# Mutating a nanobody against a staphylococcal YokE-like PH domain

The target was a YokE-like PH domain-containing protein from Staphylococcus, possibly just one domain of it: MNNPSSTKLISTYASMKFIQAQIIPGILTLYNDKITFKANGILENHEIKSLFSFEEIQNVKFGLSLTPFRLTIVESDGEPWIFDQVPRKDGKKFAELYNVLTSH

The starting binder was a nanobody of 121 residues: QVQLQESGGGLVQAGGSLRLSCAASGRNFVPPILGWYRQAPGKERELVATINLLGNTKYADSVRGRFTIARDNAKNTVYLQMNSLNPEDTAVYYCNALALIVETLETYYYWGQGTQVTVSS

The predicted pose of the binder on its target:
């Protein structure tokens, strides 16, 4: 069910690290209240993590990786969701906007 | 681009209550932080309370337990319920917003014109 007050802010290419060394390309999108991931067709019959509500996010990190650049979404239980091959400018802005939206 | 309109100020006896309202209006913005500041004559403007999009609040020590900030995200409106008022609460109260402009992804602070609260003994 869509939140009628959600406002899309920025999207970026990202490759999600999945189980058993699989990498799933897709689009990360930041809204004012959530982050979504839309996978690009891989594993059509498989459940892929696609929604991170801000209430369930502990932190969003941006940095280097062996397949640069990396965004990591850490959920409230400490579980990391790792996204590689994020363009530097997009990933930096994504993390900065997340911090603006969740600061106090 | 964003306008803040305050209401609810006035004259009240010590021990009384007032409820301030501030509506933020404009085109295509997100206000991650809404808040209230106040300025008494001869004093610097000081923070009273803030509230973020998730409902997390911050209060000045001088008002904690007496004032309550709340927001209605559907209306982009912030409220300040002021209870147990005393004469030292007399000030002009200003609404403040940090707003993210969606077209540019830039943030700006916006201020209201202020509403007078006067607490008589």

The site on the target combined helical residues (Phe54, Lys93, Leu97, Val100, Leu101, Thr102), strand residues (Leu9, Ile10) and loop residues (Thr7, Lys8, Asn32, Ser103, His104). Numbering runs sequentially along each chain, with no antibody scheme.

The nanobody started out using all three binding loops. In CDR1, Val30 lay against target Thr7 and Asn32, and Pro32 against target Val100 and Leu101. In CDR2, Asn52 hydrogen-bonded to the backbone of target Ser103, and Leu54 touched target Phe54. In CDR3, Leu100, Val102 and Leu105 gathered around target Leu9.

Every structure and binding verdict here came from prediction, not measurement. Each variant was built on the best design so far, the baseline, and compared with it.

## Variant 1: I33T + L53V + L54K

I33T + L53V + L54K was predicted to impair binding. In CDR2, Val53 made fuller contact than leucine had, reaching target Phe54, Leu101 and Thr102, while Lys54 added a hydrogen bond to the backbone of target Ile57. Thr33 only grazed target His104.

However, the nanobody shifted. Its Asn52 lost the bond to target Ser103 and its Leu100 left target Leu9, losses that may have outweighed the gains. The starting design remained the baseline.

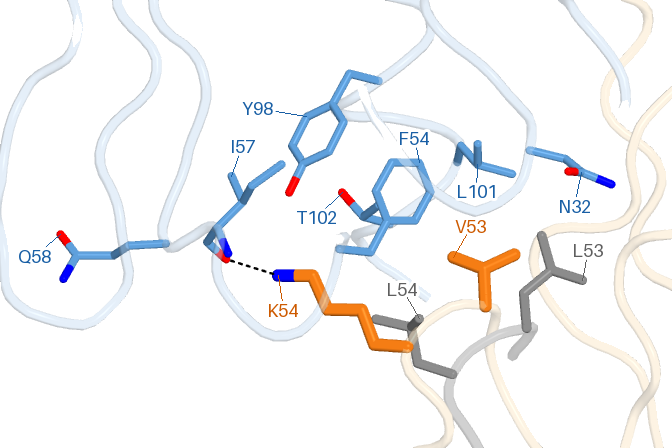
L54K and L53V near target Asn32, Phe54, Ile57, Leu101 and Thr102, with old side chains gray, new ones orange and target residues blue. Only one of the repeated predictions is pictured each time, with dashes for its possible hydrogen bonds; the text counts only contacts that most of the models share.

## Variant 2: P32V + L53M + L105Y

P32V + L53M + L105Y was predicted to stabilize the complex. Tyr105 kept leucine's contacts with target Leu9, Lys93 and Leu97, and traded a main-chain hydrogen bond to target Lys93 for a side-chain one to the backbone of target Leu9. Tyrosine can cover a greasy surface while offering a polar tip.

Flexible Met53 settled against target Asn32 and Leu101, which leucine had only brushed, and Val32 kept proline's partners. Binder Thr50 also gained a hydrogen bond to target His104. No mutation could be credited alone, and all three entered the baseline.

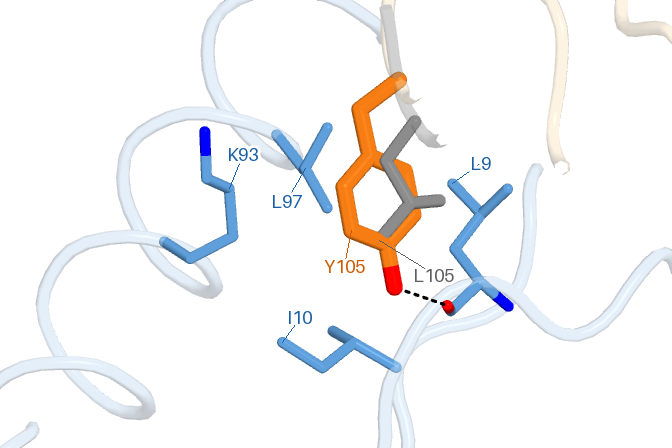
L105Y beside target Leu9, Ile10, Lys93 and Leu97.

## Variant 3: N52Q + Y105A + T107D

With N52Q + Y105A + T107D, the nanobody was expected to be a much weaker binder. It had no reliable pose, so only the old contacts offered clues. Alanine removed the ring that had covered target Leu9, Lys93 and Leu97. Glutamine lengthened a side chain that already reached the backbone of target Ser103, and Asp107 put a charge near nonpolar target Val100. Any of these could have hurt.

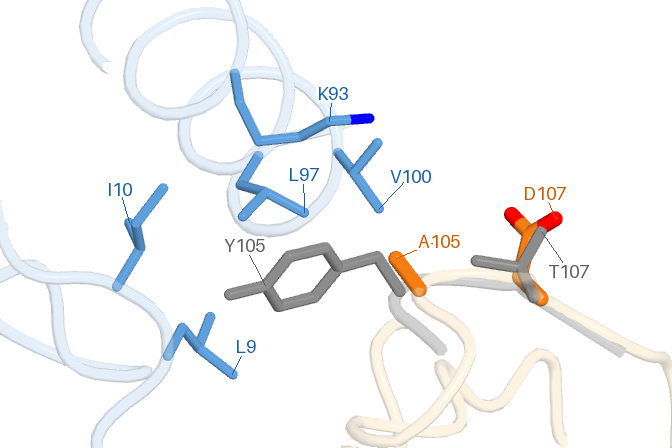
Y105A and T107D overlaid on the baseline pose, with target Leu9, Lys93, Leu97 and Val100.

## Variant 4: I33L + T107V

I33L + T107V was predicted to destabilize the complex sharply. Binder Ile33 had rested against target His104, but leucine, which branches one carbon farther out, found no lasting contact. Binder Thr50 lost its hydrogen bond to the same histidine. Val107 stayed as marginal to target Val100 as threonine had been, so a loosened hold on the histidine seemed the likelier cause.

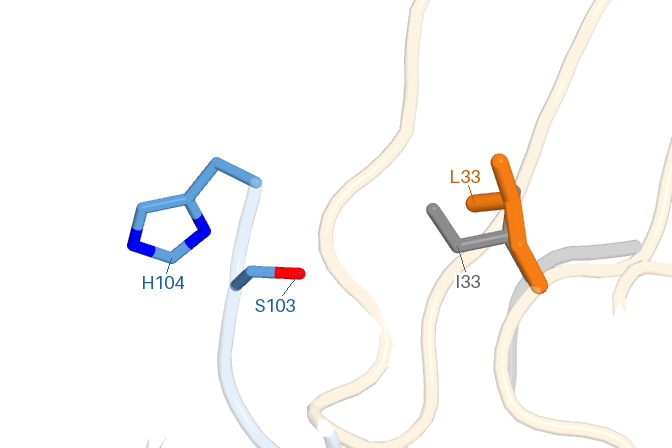
I33L next to target Ser103 and His104.

## Variant 5: I33F + T57W + Y105M

For I33F + T57W + Y105M, the prediction was severely impaired binding, and the nanobody could not be placed with confidence. Binder Ile33 had touched target His104 and binder Thr57 had skirted it, so two large rings may have crowded that spot. Met105 remained hydrophobic but could not reproduce tyrosine's hydrogen bond to target Leu9.

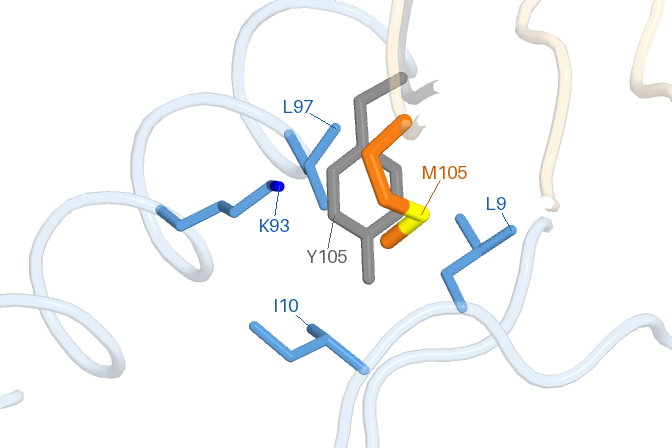
Y105M with target Leu9, Ile10, Lys93 and Leu97.

## Variant 6: I51K + L100K + V102W

I51K + L100K + V102W was expected to make a far weaker binder, and its position on the target was uncertain. Lys100 introduced a charge where leucine had met target Leu9 and Leu97, an oily surface with little to compensate it. Trp102 was much bulkier than the valine beside target Leu9. Binder Ile51 had hardly contacted the target, so lysine there may have disturbed the nanobody itself.

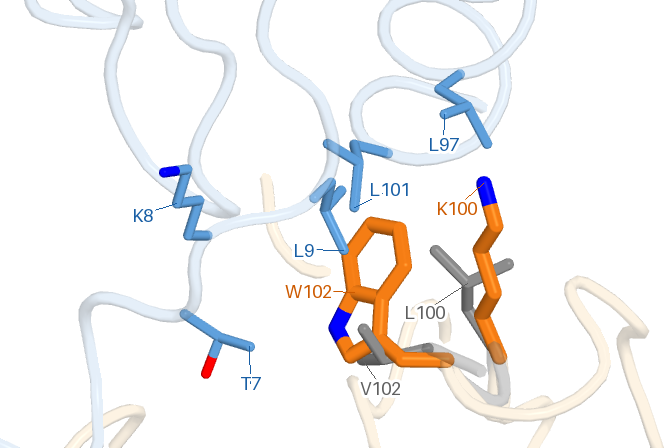
L100K and V102W overlaid on the baseline pose, with target Thr7, Lys8, Leu9, Leu97 and Leu101.

## Variant 7: I33V + T50P + L100I

The set I33V + T50P + L100I was predicted to destabilize the complex greatly, leaving no dependable pose. Pro50 removed the hydroxyl that had bonded to target His104, and proline can also distort a strand. Val33 shortened another contact with that histidine. Ile100 preserved the greasiness facing target Leu9 and Leu97 but changed its shape, an effect that could not be separated from the others.

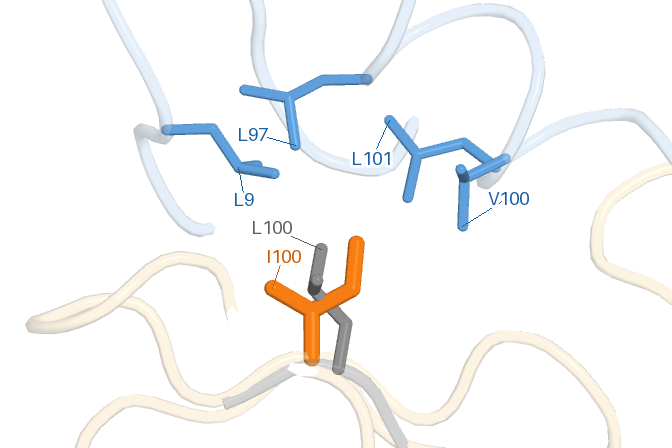
L100I among target Leu9, Leu97, Val100 and Leu101.

## Variant 8: N56S + Y109H

N56S + Y109H was predicted to improve binding. In CDR2, Asn56 had only skimmed target His104, whereas Ser56 hydrogen-bonded to it through both backbone and side chain. The shorter side chain plausibly let the loop approach more closely while still supplying a polar group.

Binder position 109 had no persistent target contact as tyrosine or histidine. That pointed to serine as the useful change, though it was not tested alone. Both mutations were carried into the baseline.

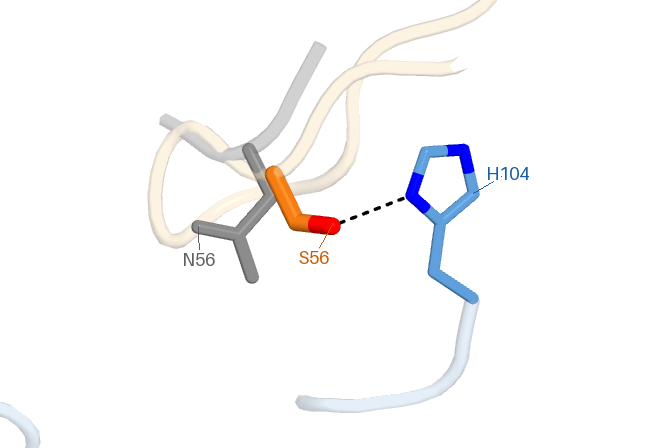
N56S beside target His104.

## Variant 9: V30I + M53R + S56N

V30I + M53R + S56N gave what was expected to be a weaker binder. Ile30 exchanged target Thr7 for Leu9 and Leu101, and Arg53 formed hydrogen bonds to the backbones of target Asn32 and Leu101.

Restoring Asn56, though, erased serine's bonds to target His104, and binder Thr50 lost its bond there too. Binder Val32 and Leu54 also came away from target Leu101 and Phe54, respectively. The new contacts apparently did not repay these losses.

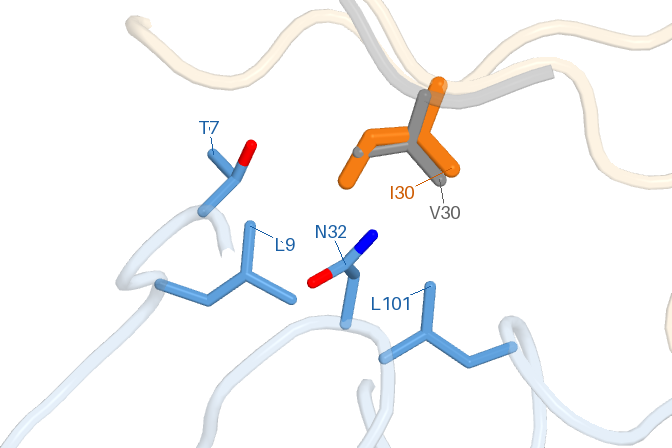
V30I with target Thr7, Leu9, Asn32 and Leu101.

## Variant 10: I33V + S56R + Y105L

Combining I33V + S56R + Y105L was predicted to impair binding heavily. Val33 still touched target His104, but long Arg56 made neither of serine's bonds. Binder Thr50 and Lys58 lost contacts with that histidine, and binder Asn52 lost its bond to target Ser103.

Leu105 retained the packing against target Leu9, Lys93 and Leu97 without tyrosine's hydrogen bond. Polar contacts thus disappeared in both CDR2 and CDR3, probably explaining the drop.

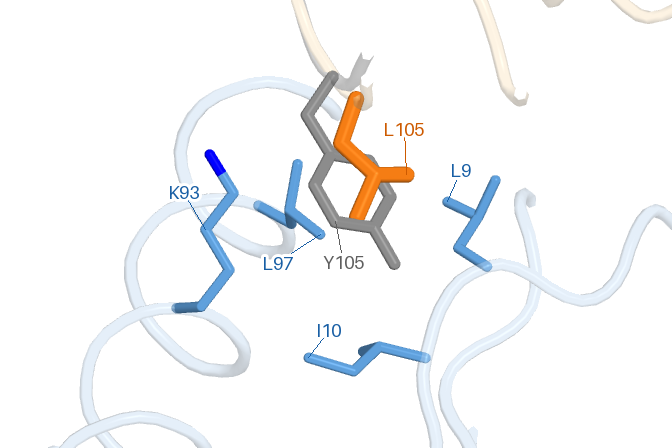
Y105L against target Leu9, Ile10, Lys93 and Leu97.

## Variant 11: I33S + T50P + V102M

After I33S + T50P + V102M, the complex was predicted to be far less stable, with no trustworthy arrangement of the partners. Ser33 offered less nonpolar surface to target His104 than isoleucine, and Pro50 again removed a hydrogen-bonding group. Met102 put a longer chain where compact valine had met target Leu9. Proline was shared with variant 7, making it a suspect without proving it responsible.

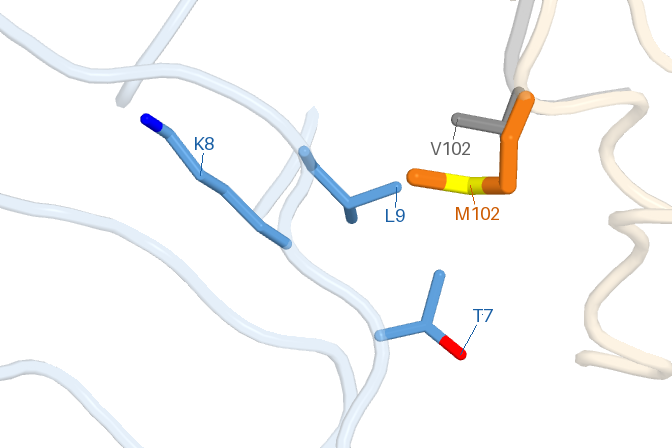
V102M overlaid on the baseline pose, with target Thr7, Lys8 and Leu9.

## Variant 12: L54T + V102A

L54T + V102A was expected to yield a much weaker binder. Leu54 had nestled against target Phe54 and Thr102, but the shorter, more polar threonine held no stable contact. Ala102 merely brushed target Thr7, Lys8 and Leu9, where valine had packed against the leucine. Both mutations trimmed hydrophobic side chains, and the lost packing was the simplest explanation.

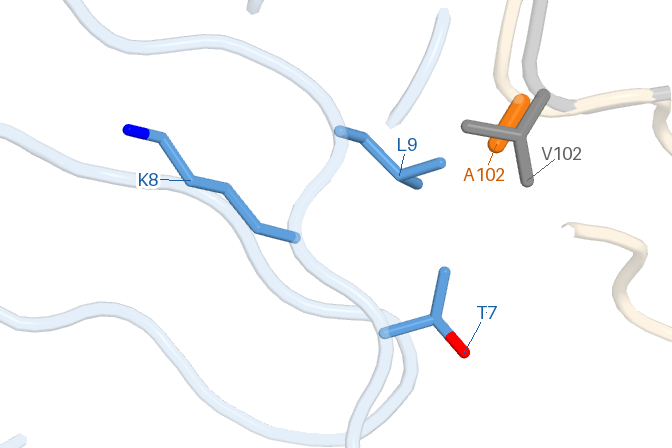
V102A near target Thr7, Lys8 and Leu9.

## Variant 13: T50D + L100T + Y105E

T50D + L100T + Y105E was predicted to impair binding drastically, and no convincing pose emerged. Thr100 and Glu105 made the surface facing target Leu9 and Leu97 smaller and more polar. In principle, glutamate could pair with target Lys93, and Asp50 could accept a hydrogen bond from target His104. Neither possibility evidently made up for what had been removed.

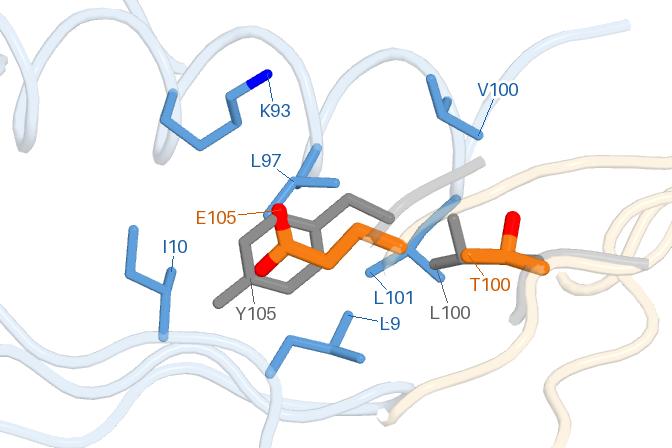
Y105E and L100T overlaid on the baseline pose, with target Leu9, Lys93, Leu97 and Leu101.

## Variant 14: V32P + K58E

The pair V32P + K58E was predicted to destabilize the complex substantially. Pro32 touched target Val100 and Leu101, just as valine had. Glu58 stayed against target His104 but lost lysine's hydrogen bond to its backbone, and binder Ile33 and Thr50 lost their contacts with that residue.

Because His104 ends the modelled target chain, a terminal carboxylate could favor lysine and repel glutamate. A contribution from proline could not be excluded.

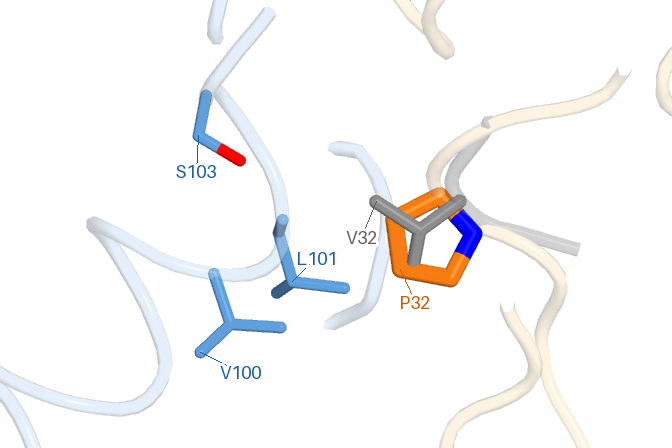
V32P beside target Val100, Leu101 and Ser103.

## Variant 15: N52T + L100Y

With N52T + L100Y, predicted binding was greatly impaired and the pose was unresolved. Binder Asn52 had bonded to the backbone of target Ser103 and leaned on His104, and threonine may have been too short to do the same. Tyr100 brought a broad ring to the place where leucine had fitted against target Leu9 and Leu97.

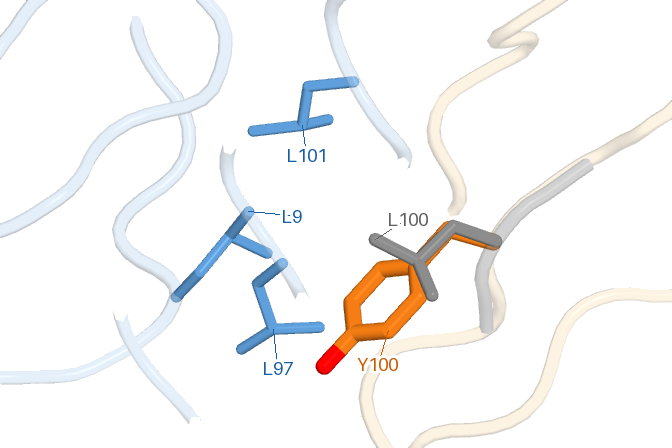
L100Y overlaid on the baseline pose, with target Leu9, Leu97 and Leu101.

## Variant 16: T50Y + K58L + L100Y

T50Y + K58L + L100Y was expected to be a far weaker binder, with no credible docking position. Tyr50 replaced a small hydrogen-bonding partner of target His104 with a bulky one, and Leu58 lacked the amine that had reached the histidine's backbone. Tyr100 again faced target Leu9 and Leu97, but the accompanying mutations obscured its share of the damage.

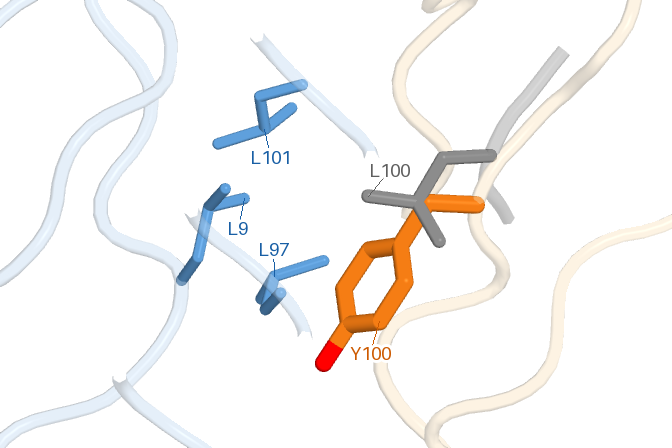
L100Y with target Leu9, Leu97 and Leu101.

## Variant 17: N52Y + V102D + Y105V

N52Y + V102D + Y105V was predicted to destabilize the complex severely, and the model could not settle on a pose. Target Leu9 had been covered by binder Val102 and Tyr105, and these became a charged residue and a much smaller one. Tyr52 also gave up the amide that had bonded to target Ser103. Both the hydrophobic and polar parts of the interface probably suffered.

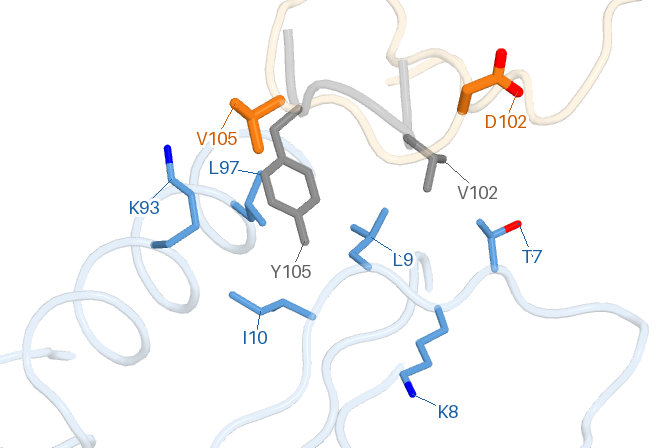
Y105V and V102D overlaid on the baseline pose, with target Thr7, Leu9, Lys93 and Leu97.

## Variant 18: S56Y + Y105D

For S56Y + Y105D, a much weaker binder was expected, without a reliable pose. Tyr56 kept a hydroxyl but held it much farther out than the serine that had bonded to target His104. Asp105 offered target Lys93 an opposite charge, yet had little surface with which to cover target Leu9 and Leu97.

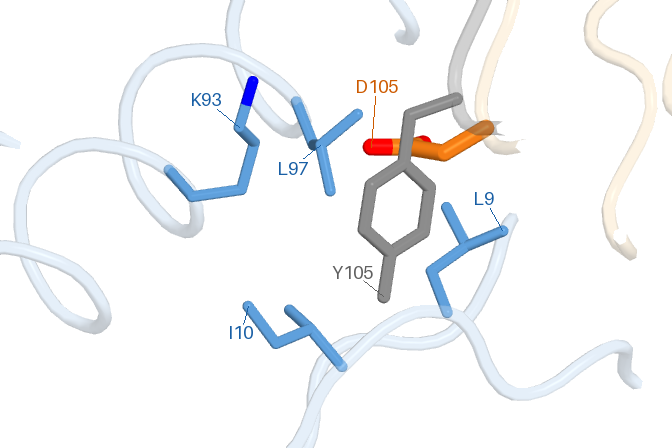
Y105D overlaid on the baseline pose, with target Leu9, Ile10, Lys93 and Leu97.

## Variant 19: L100N + Y105F

L100N + Y105F was predicted to impair binding profoundly, again leaving the pose uncertain. Phe105 kept the ring but dropped the hydroxyl that had bonded to target Leu9. Asn100 placed a polar amide against target Leu9 and Leu97. Since earlier designs had docked with Leu105, which also lacks a hydroxyl, asparagine seemed the likelier culprit.

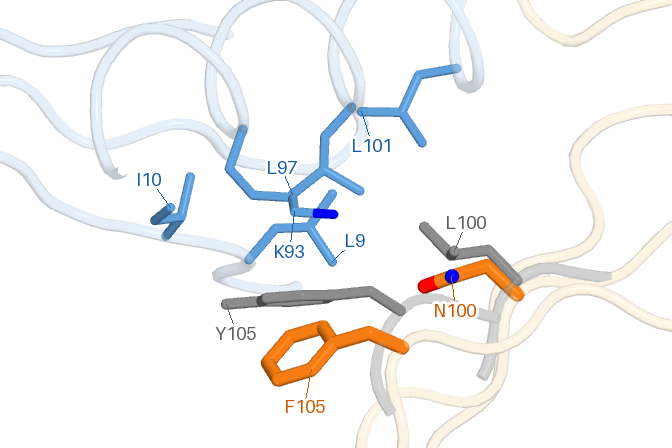
Y105F and L100N overlaid on the baseline pose, with target Leu9, Lys93, Leu97 and Leu101.

## The resulting design

The best design was variant 8, which carried P32V + L53M + N56S + L105Y + Y109H relative to the start: QVQLQESGGGLVQAGGSLRLSCAASGRNFVPVILGWYRQAPGKERELVATINMLGSTKYADSVRGRFTIARDNAKNTVYLQMNSLNPEDTAVYYCNALALIVETYETYHYWGQGTQVTVSS

It was expected to be a much stronger binder than the starting nanobody, although confidence in its modelled interface was only moderate.

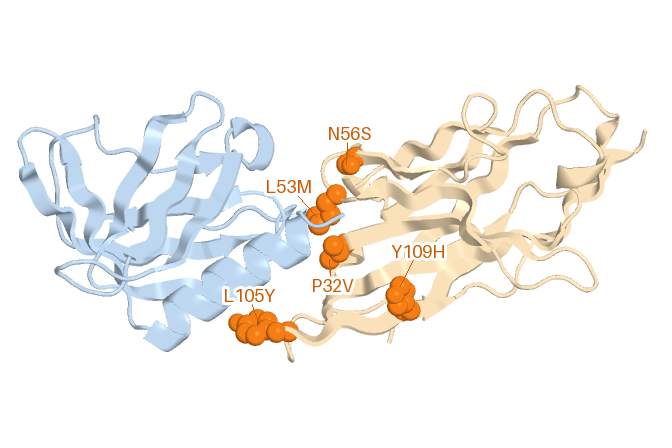
The whole final complex, with the target pale blue, the binder pale orange and side chains differing from the start as orange spheres.

## What this target wants from a binder

Mutations always came in groups, so preferences at single positions remain inferences. Around target Leu9 and Leu97, the predictions favored well-fitted hydrophobic side chains in CDR3: leucine at 100, compact valine at 102, and tyrosine at 105 for both packing and a hydrogen bond. Every variant that replaced binder Leu100 lacked a reliable pose.

Around target Ser103 and His104, they favored a polar network of binder Thr50, Asn52, Ser56 and Lys58, with Ile33 packed alongside. This network might differ if the natural protein continues beyond that histidine. Across the rest of the site, the favored design used nonpolar Val30, Val32, Met53 and Leu54 to cover target Thr7, Asn32, Phe54 and Val100 to Thr102.

The predictions argued against charged or shrunken side chains facing the target's leucines, against bulky residues or proline crowding its His104, and against gaining new contacts at the expense of established ones.